A tyrosine sits amid the exposed side chains of one helix on the target, a NYN domain-containing protein from Arabidopsis lyrata subsp. lyrata. Around it lies a partly hydrophobic surface, edged with lysines from a neighbouring helix.

The target sequence: MAMDNPFFCRISLYLLLEIVYWANTKVFVDVDDCPIPNGLDTRELLVNIKTSLENQGYFGRVTVNFYGRRDRTECITQLLDVNIFNTFPGTIAQRRTRIFIDLLYRATETYKPQNFLIIMGDISNHKGFLKSIHKLKSKRRFNFLLAQPHKASEELHDAVSTEWLWESLTAGGGPINNLSESAQQF

The starting design, a 68-residue helical minibinder: MSKKDRIREEINKRIEALFNIFVDLPPSDDKDEYRRLMKRYLKAKEEDELAEILKKLSALLAKVRAQM

This is the structural model for those sequences.
């Protein structure tokens, strides 16, 4: 017999998976900051994002909101798990505020664990957004993931559980390792 | 900075303050009103509608603070 009761082991693993790995992931993409690679259709992009998430243990359902100008979003196919927002004012600040408000709205809708994957340019200077990330993390049912075209600041990297380069995420690749020994040898 | 942009900044402050109150609270009529006002704000384009949203968010914030 295993050291523990087999039913107890399965129940314990199930509870852990429910809390950390079975939580759904809501993805917010600023397509103006993070353009979709040429030749990659919406279904392929979703498969690649799901692959990257699953390789890091995030197995829940993935839904994606795309935000951007009409000319940047016209290549995106409306699907069941895809929402497209391209009719709001188009400044960088207004897009980021729209994403921020949508994230807050989603956070007030659910009482279950939720992952948020934020895909946009550097938000280090958006104090309200950063404050809300820290506030939501303190509730212990929200987890934050990040992808940007370039490595995030150390502060932002340390605020999220996992960071990808956008290029890697669109290819189903692995996350950034900011503890690289070669970077520290300078 | 435009008058619309100043109103939007004030709306964003109220949304953040109400968010910090509501995020872990159970369903309520006030929480539903907050979500409805956020949805209205995301669609609003004109100064008069923005001003009305700010007025309603300010009243909601005052109401919920008085109950704490």
């Amino acid at each position: 017999m295993a050291m523990d009761n087999p039913f107890f082991c399965r129940i314990s693993l199930y509870l852990l998976l429910e809390i950390v790995y079975w939580a759904n992931t809501k993805v917010f993409v600023d397509v103006d900051d993070c353009p979709i690679p040429n030749g990659l259709d919406t279904r392929e992009l979703l498969v690649n994002i799901k692959t990257s998430l699953e390789n890091q243990g995030y197995f829940g359902r993935v839904t994606v909101n795309f935000y951007g100008r009409r000319d940047r979003t016209e290549c995106i196919t409306q699907l069941l798990d895809v929402n497209i927002f391209n009719t709001f004012p188009g400044t960088i600040a207004q897009r980021r505020t729209r994403i921020f408000i949508d994230l807050l709205y989603r956070a007030t809708e659910t009482y279950k664990p939720q992952n948020f994957l934020i895909i946009m340019g550097d938000i280090s200077n958006h104090k309200g957004f950063l404050k809300s990330i820290h506030k939501l993390k303190s509730k212990r049912r929200f987890n934050f993931l990040l992808a940007q075209p370039h490595k995030a600041s150390e502060e932002l990297h340390d605020a999220v559980s996992t960071e990808w380069l956008w290029e890697s995420l669109t290819a189903g690749g692995g996350p950034i390792n900011n503890l690289s020994e070669s970077a520290q040898q300078f | 900075m435009s008058k619309k942009d100043r109103i939007r900044e004030e709306i964003n402050k109220r949304i953040e303050a109400l968010f910090n109150i509501f995020v872990d609270l159970p369903p309520s009529d006030d929480k539903d009103e907050y979500r409805r006002l956020m949805k209205r704000y995301l669609k609003a384009k004109e100064e008069d509608e923005l001003a009305e949203i700010l007025k309603k968010l300010s009243a909601l914030l005052a109401k919920v603070r008085a109950q704490m």

That tyrosine is the target's Tyr105. All structures and binding effects here are computed rather than measured, and may be mistaken. Each variant mutates the binder and is compared with the incumbent, the best design so far.

Mutant p.Met38Trp is classified as strongly affinity-reducing in the prediction. Met38, on the binder's second helix, rests against the target's Ile101 and Tyr105. With tryptophan there, the model cannot place the binder reliably, which suggests that a rigid double ring does not fit where a flexible chain does. Methionine stays.

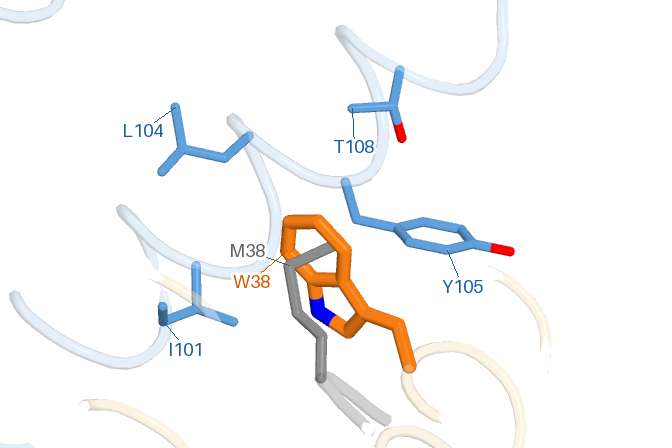
The p.Met38Trp site beside target Ile101, Leu104, Tyr105 and Thr108, with the old side chain in gray, the new one in orange and target residues in blue. Dashes in these pictures mark polar contacts in a single prediction; some don't hold up in repeat predictions, and the text doesn't count them.

The binder is changed by p.Met68Gln, and what follows for predicted binding is enhancement. Neither side chain at this C-terminal position keeps a steady hold on the target, so the contacts offer no explanation. Gln68 is carried forward.

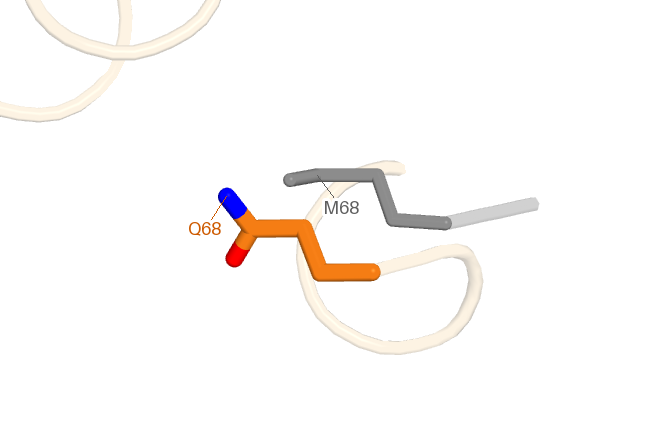
The p.Met68Gln site, with no target residue near enough to draw.

With p.Asn20Asp, modelled binding improves. On the first helix, Asn20 only grazes the target's Lys135, whereas aspartate lies against it and forms a salt bridge. The binder's Arg35 also gains hydrogen bonds to Tyr105 and Thr108. Adding a negative charge beside a lysine, with almost no change in size, is the likely benefit. Asp20 joins the incumbent.

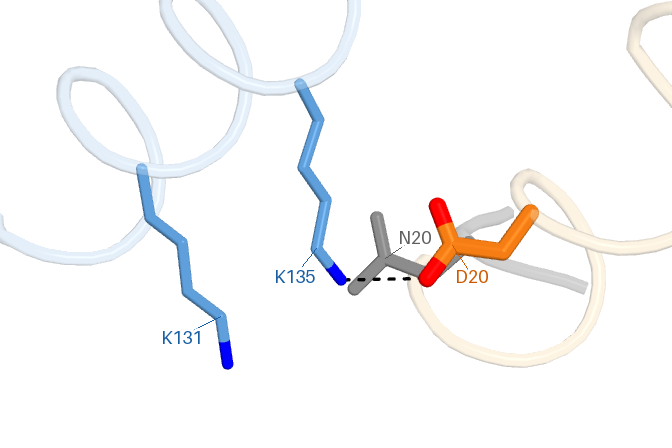
The p.Asn20Asp site with target Lys131 and Lys135.

Variant p.Asp20Tyr, assessed against the target, gives a loss in predicted affinity. The ring leans on the target's Lys131 and Lys135, and the tyrosine hydrogen-bonds to Ser132, but this position's salt bridge is gone. Although the binder's Asp24 picks up a bridge to Lys135, several other first-helix contacts drop away. A small acid seems to suit these lysines better, and Asp20 remains.

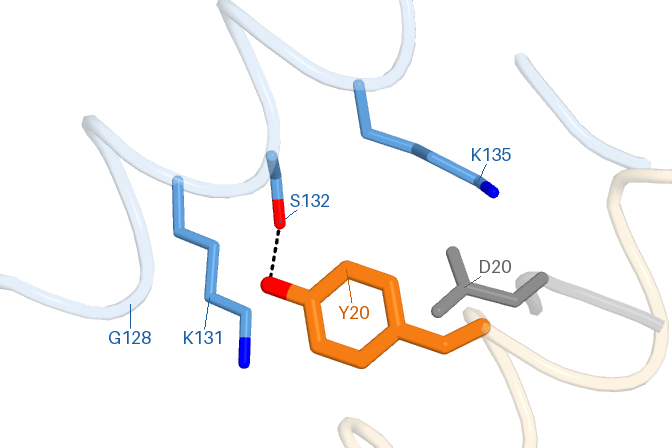
The p.Asp20Tyr site with target Gly128, Lys131, Ser132 and Lys135.

After p.Lys31Thr, the binder is expected to hold the target more tightly than the incumbent does. Lys31, on the second helix, lies against the target's Thr108, while the shorter threonine merely brushes Tyr111. Meanwhile, the binder's Asp20 gains a salt bridge to Lys131, Asn12 reaches Ile101, and Phe19 trades Ala107 and Thr108 for Ser132. Val23 loses a backbone hydrogen bond to the target's Arg141. The benefit may come from this resettling of the first helix. Thr31 is kept alongside Asp20 and Gln68.

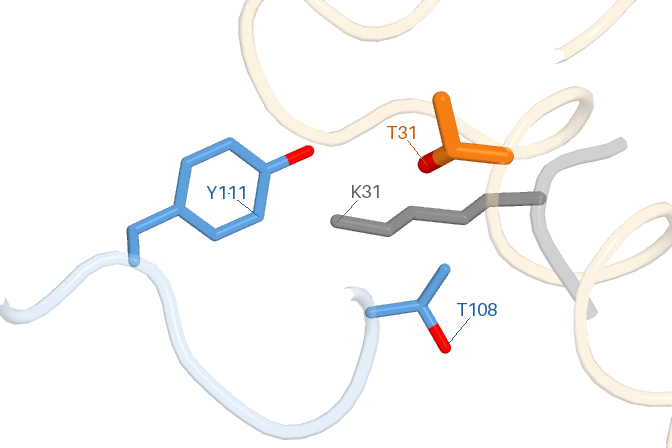
The p.Lys31Thr site with target Thr108 and Tyr111.

Checked in silico, p.Phe19Tyr looks like a major downgrade. Phe19, on the first helix, nestles against the target's Leu104, Ser132 and Leu136. Tyrosine keeps both leucines but loses Ser132, and the hydrogen bond from the binder's Asp5 to Gln94 disappears. The added hydroxyl is probably unwelcome in this largely nonpolar spot, so phenylalanine stays.

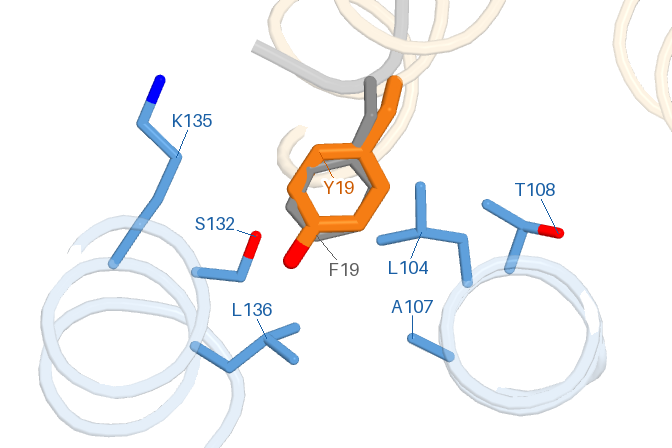
The p.Phe19Tyr site with target residues including Leu104, Ser132 and Leu136.

The computed classification for p.Tyr41Trp is sharply affinity-reducing. Both rings meet the target's Ile101 from the second helix, and the variant even adds contacts elsewhere, with Thr97 and Thr108. None of that accounts for the drop, though the larger ring may be hard to accommodate. The incumbent keeps Tyr41.

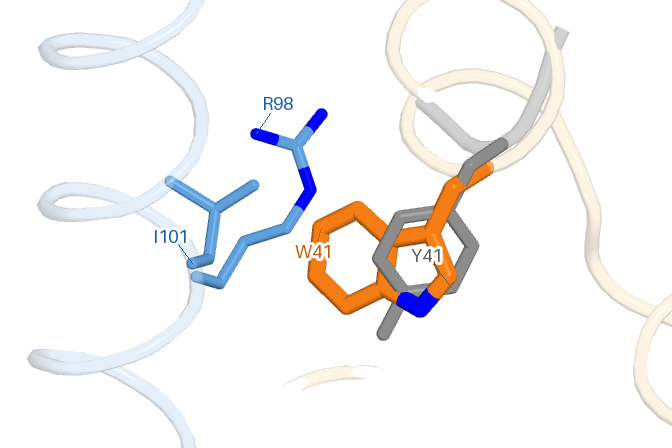
The p.Tyr41Trp site with target Arg98 and Ile101.

When the binder is changed by p.Asn12Tyr, the prediction is impairment. Asn12, on the first helix, touches only the target's Ile101, while tyrosine spreads over Thr97 and Phe100 as well. Farther along that helix, however, Glu16 lets go of the target's Phe100 and Val23 of Lys135. The ring may win its contacts at its neighbours' expense, and it is not adopted.

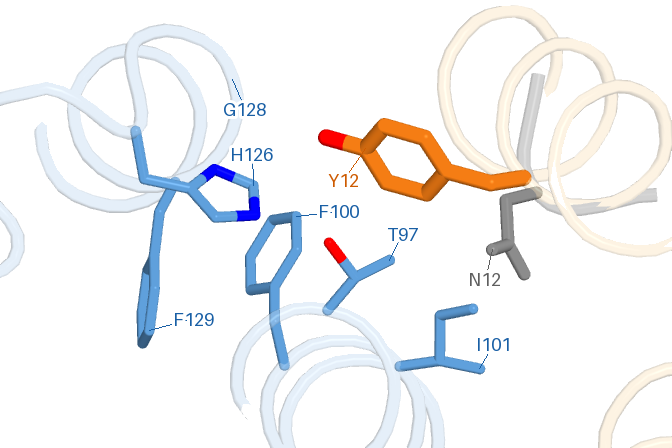
The p.Asn12Tyr site with target residues including Thr97, Phe100 and Ile101.

With p.Glu16Arg, predicted binding worsens dramatically. Either side chain lies against the target's Phe100 from the first helix, so the contacts do not show why. Charge is a plausible cause: the target's Lys131 is close enough to have paired with Glu16 in the starting design, and would tend to repel arginine. Glutamate is retained.

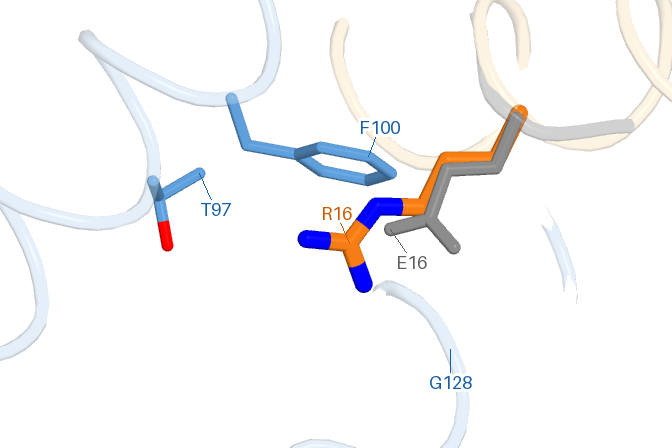
The p.Glu16Arg site with target Thr97, Phe100 and Gly128.

Variant p.Phe19Glu brings a large loss in computed affinity. Of phenylalanine's three partners on the target, glutamate keeps only Leu104, and the binder's Asp5 again loses its bond to Gln94. Burying a charge among leucines is generally costly. Together with the tyrosine result, this suggests a preference for a wholly nonpolar side chain, and Phe19 stands.

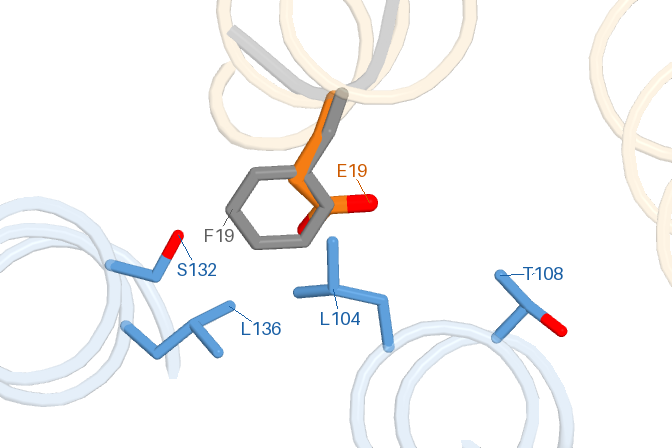
The p.Phe19Glu site with target Leu104, Thr108, Ser132 and Leu136.

After p.Leu42Val, the binder is predicted to hold on about as tightly as the incumbent does. Leu42, on the second helix, contacts the target's Asp102 and Tyr105 and makes a backbone hydrogen bond with Arg98. Valine instead rests on Arg98 and Ile101, with gains and losses elsewhere. A smaller hydrophobic residue apparently serves too, but without an advantage it does not replace leucine.

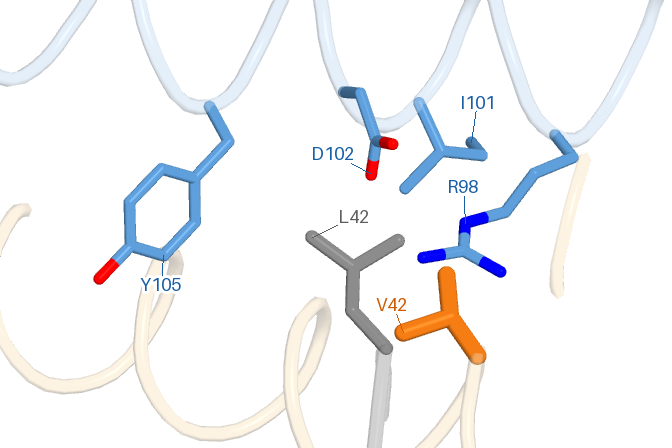
The p.Leu42Val site with target Arg98, Ile101, Asp102 and Tyr105.

In silico, p.Asn12Asp looks like a wash. Aspartate preserves the contact with the target's Ile101 and adds Thr97, but forms no salt bridge. Being nearly the same shape as asparagine, it presumably avoids the disturbance that tyrosine causes here. The incumbent keeps Asn12.

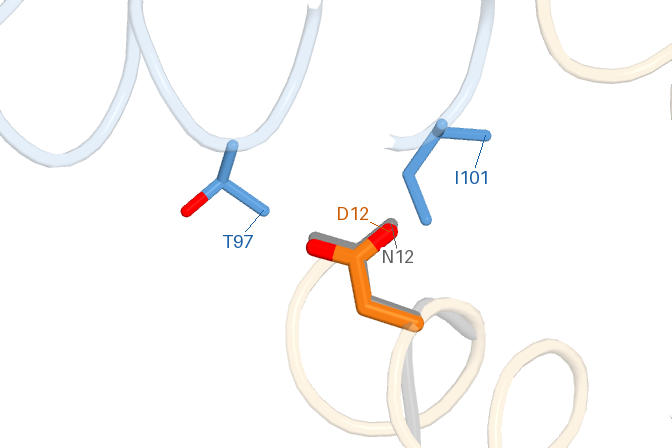
The p.Asn12Asp site with target Thr97 and Ile101.

Mutant p.Arg14Lys is classed as affinity-neutral by the model. This first-helix position has no lasting contact with the target in either form, and the mutation conserves its charge. A backbone hydrogen bond appears between the binder's Leu25 and the target's Tyr111, without evident benefit. Arg14 stays.

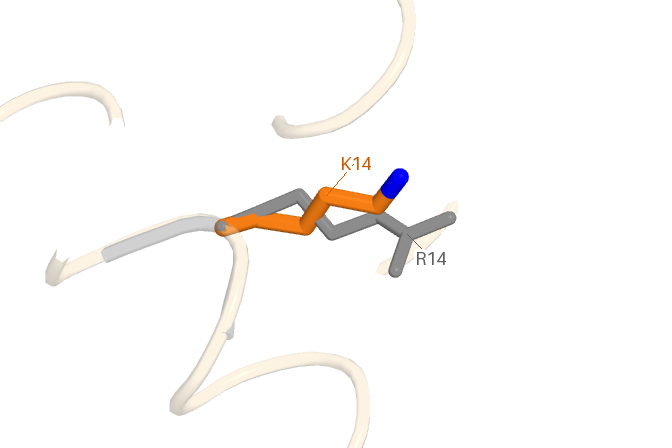
The p.Arg14Lys site, with no target residue within drawing range.

Changing the binder by p.Lys63Arg has no net effect on predicted binding. This exchange of positive residues falls on the third helix, where neither engages the target. The same Leu25 bond to Tyr111 appears, again to no advantage, and Lys63 is retained.

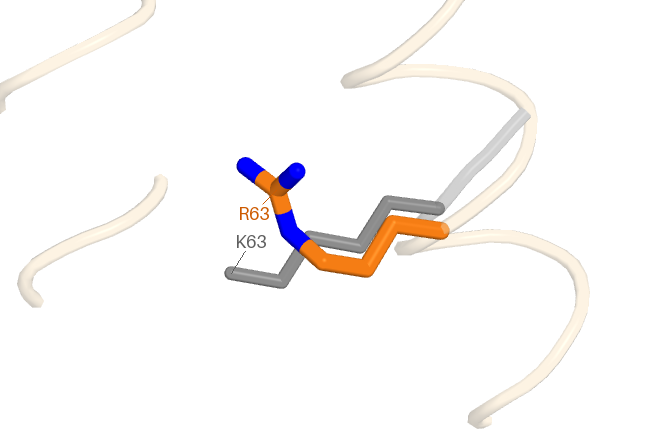
The p.Lys63Arg site, with no target residue close enough to show.

With p.Leu42Gln, modelled binding worsens. Glutamine still touches the target's Tyr105 and hydrogen-bonds to Asp102, but the backbone bond to Arg98 is lost. Valine also lacks that bond and holds level, so the likelier problem is the exchange of a hydrophobic side chain for a polar one. Leu42 remains.

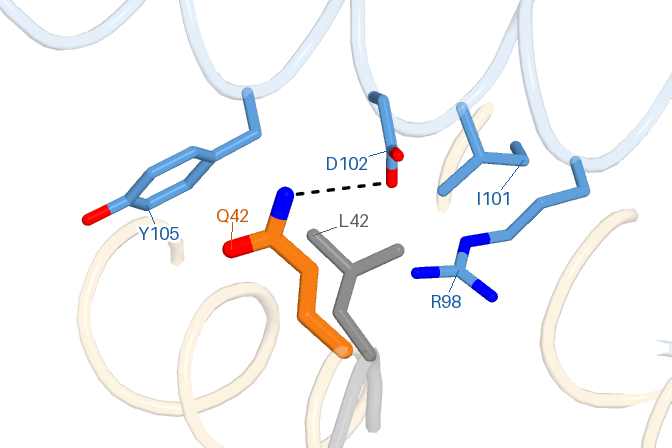
The p.Leu42Gln site with target Arg98, Ile101, Asp102 and Tyr105.

Variant p.Arg35Leu shows a loss in expected affinity. From the second helix, Arg35 lies along the target's Tyr105 and Thr108. Leucine keeps both and adds Glu109, so lost packing is not an obvious cause. Giving up a positive charge near that glutamate may be, although arginine makes no salt bridge to it in the incumbent. Arg35 stays.

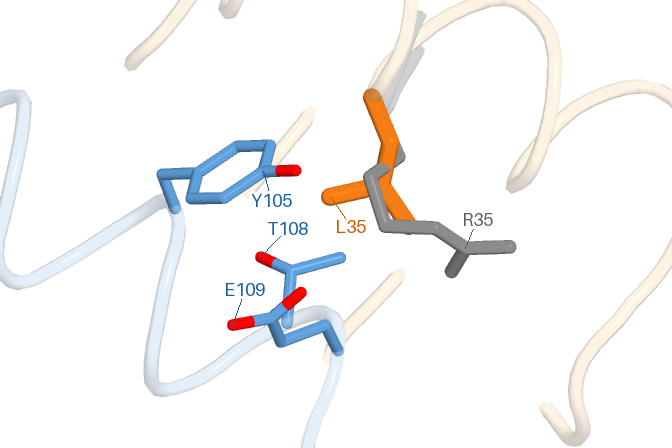
The p.Arg35Leu site with target Tyr105, Thr108 and Glu109.

The best design overall is p.Asn20Asp + p.Lys31Thr + p.Met68Gln. It is predicted to bind far better than the starting design, with a confidently modelled interface.

Its sequence: MSKKDRIREEINKRIEALFDIFVDLPPSDDTDEYRRLMKRYLKAKEEDELAEILKKLSALLAKVRAQQ

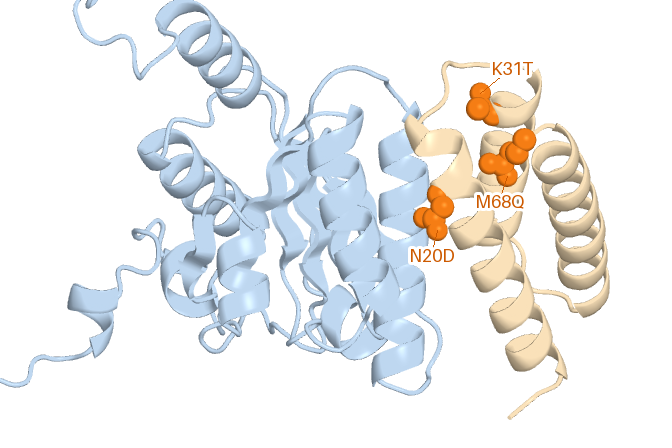
The whole final complex, with the target in pale blue, the binder in pale orange and the side chains changed by p.Asn20Asp + p.Lys31Thr + p.Met68Gln as orange spheres.

For this target, the predictions favor a closely fitted hydrophobic centre with acidic residues along one edge. On the binder's first helix, Phe19 supplies a nonpolar ring for the target's Leu104 and Leu136, and Ile15 covers Ile101. Asp20 pairs with the target's Lys131 and Lys135, Asp24 pairs with Lys139, and position 16 does much better as glutamate than as arginine. Position 12 suits a compact asparagine or aspartate.

On the second helix, Arg35, Met38, Lys39 and Leu42 gather around the target's Tyr105, while Tyr41 meets Ile101. The models prefer arginine to leucine at 35, threonine to lysine at 31, and leucine or valine to glutamine at 42.

The mutations they discourage are tryptophan at 38 or 41, tyrosine at 12 or 20, added polarity at 19 or 42, and charge reversal at 16. Several of these make new contacts and still lower predicted affinity, so fit and charge appear to be better guides than how much of the target a side chain touches.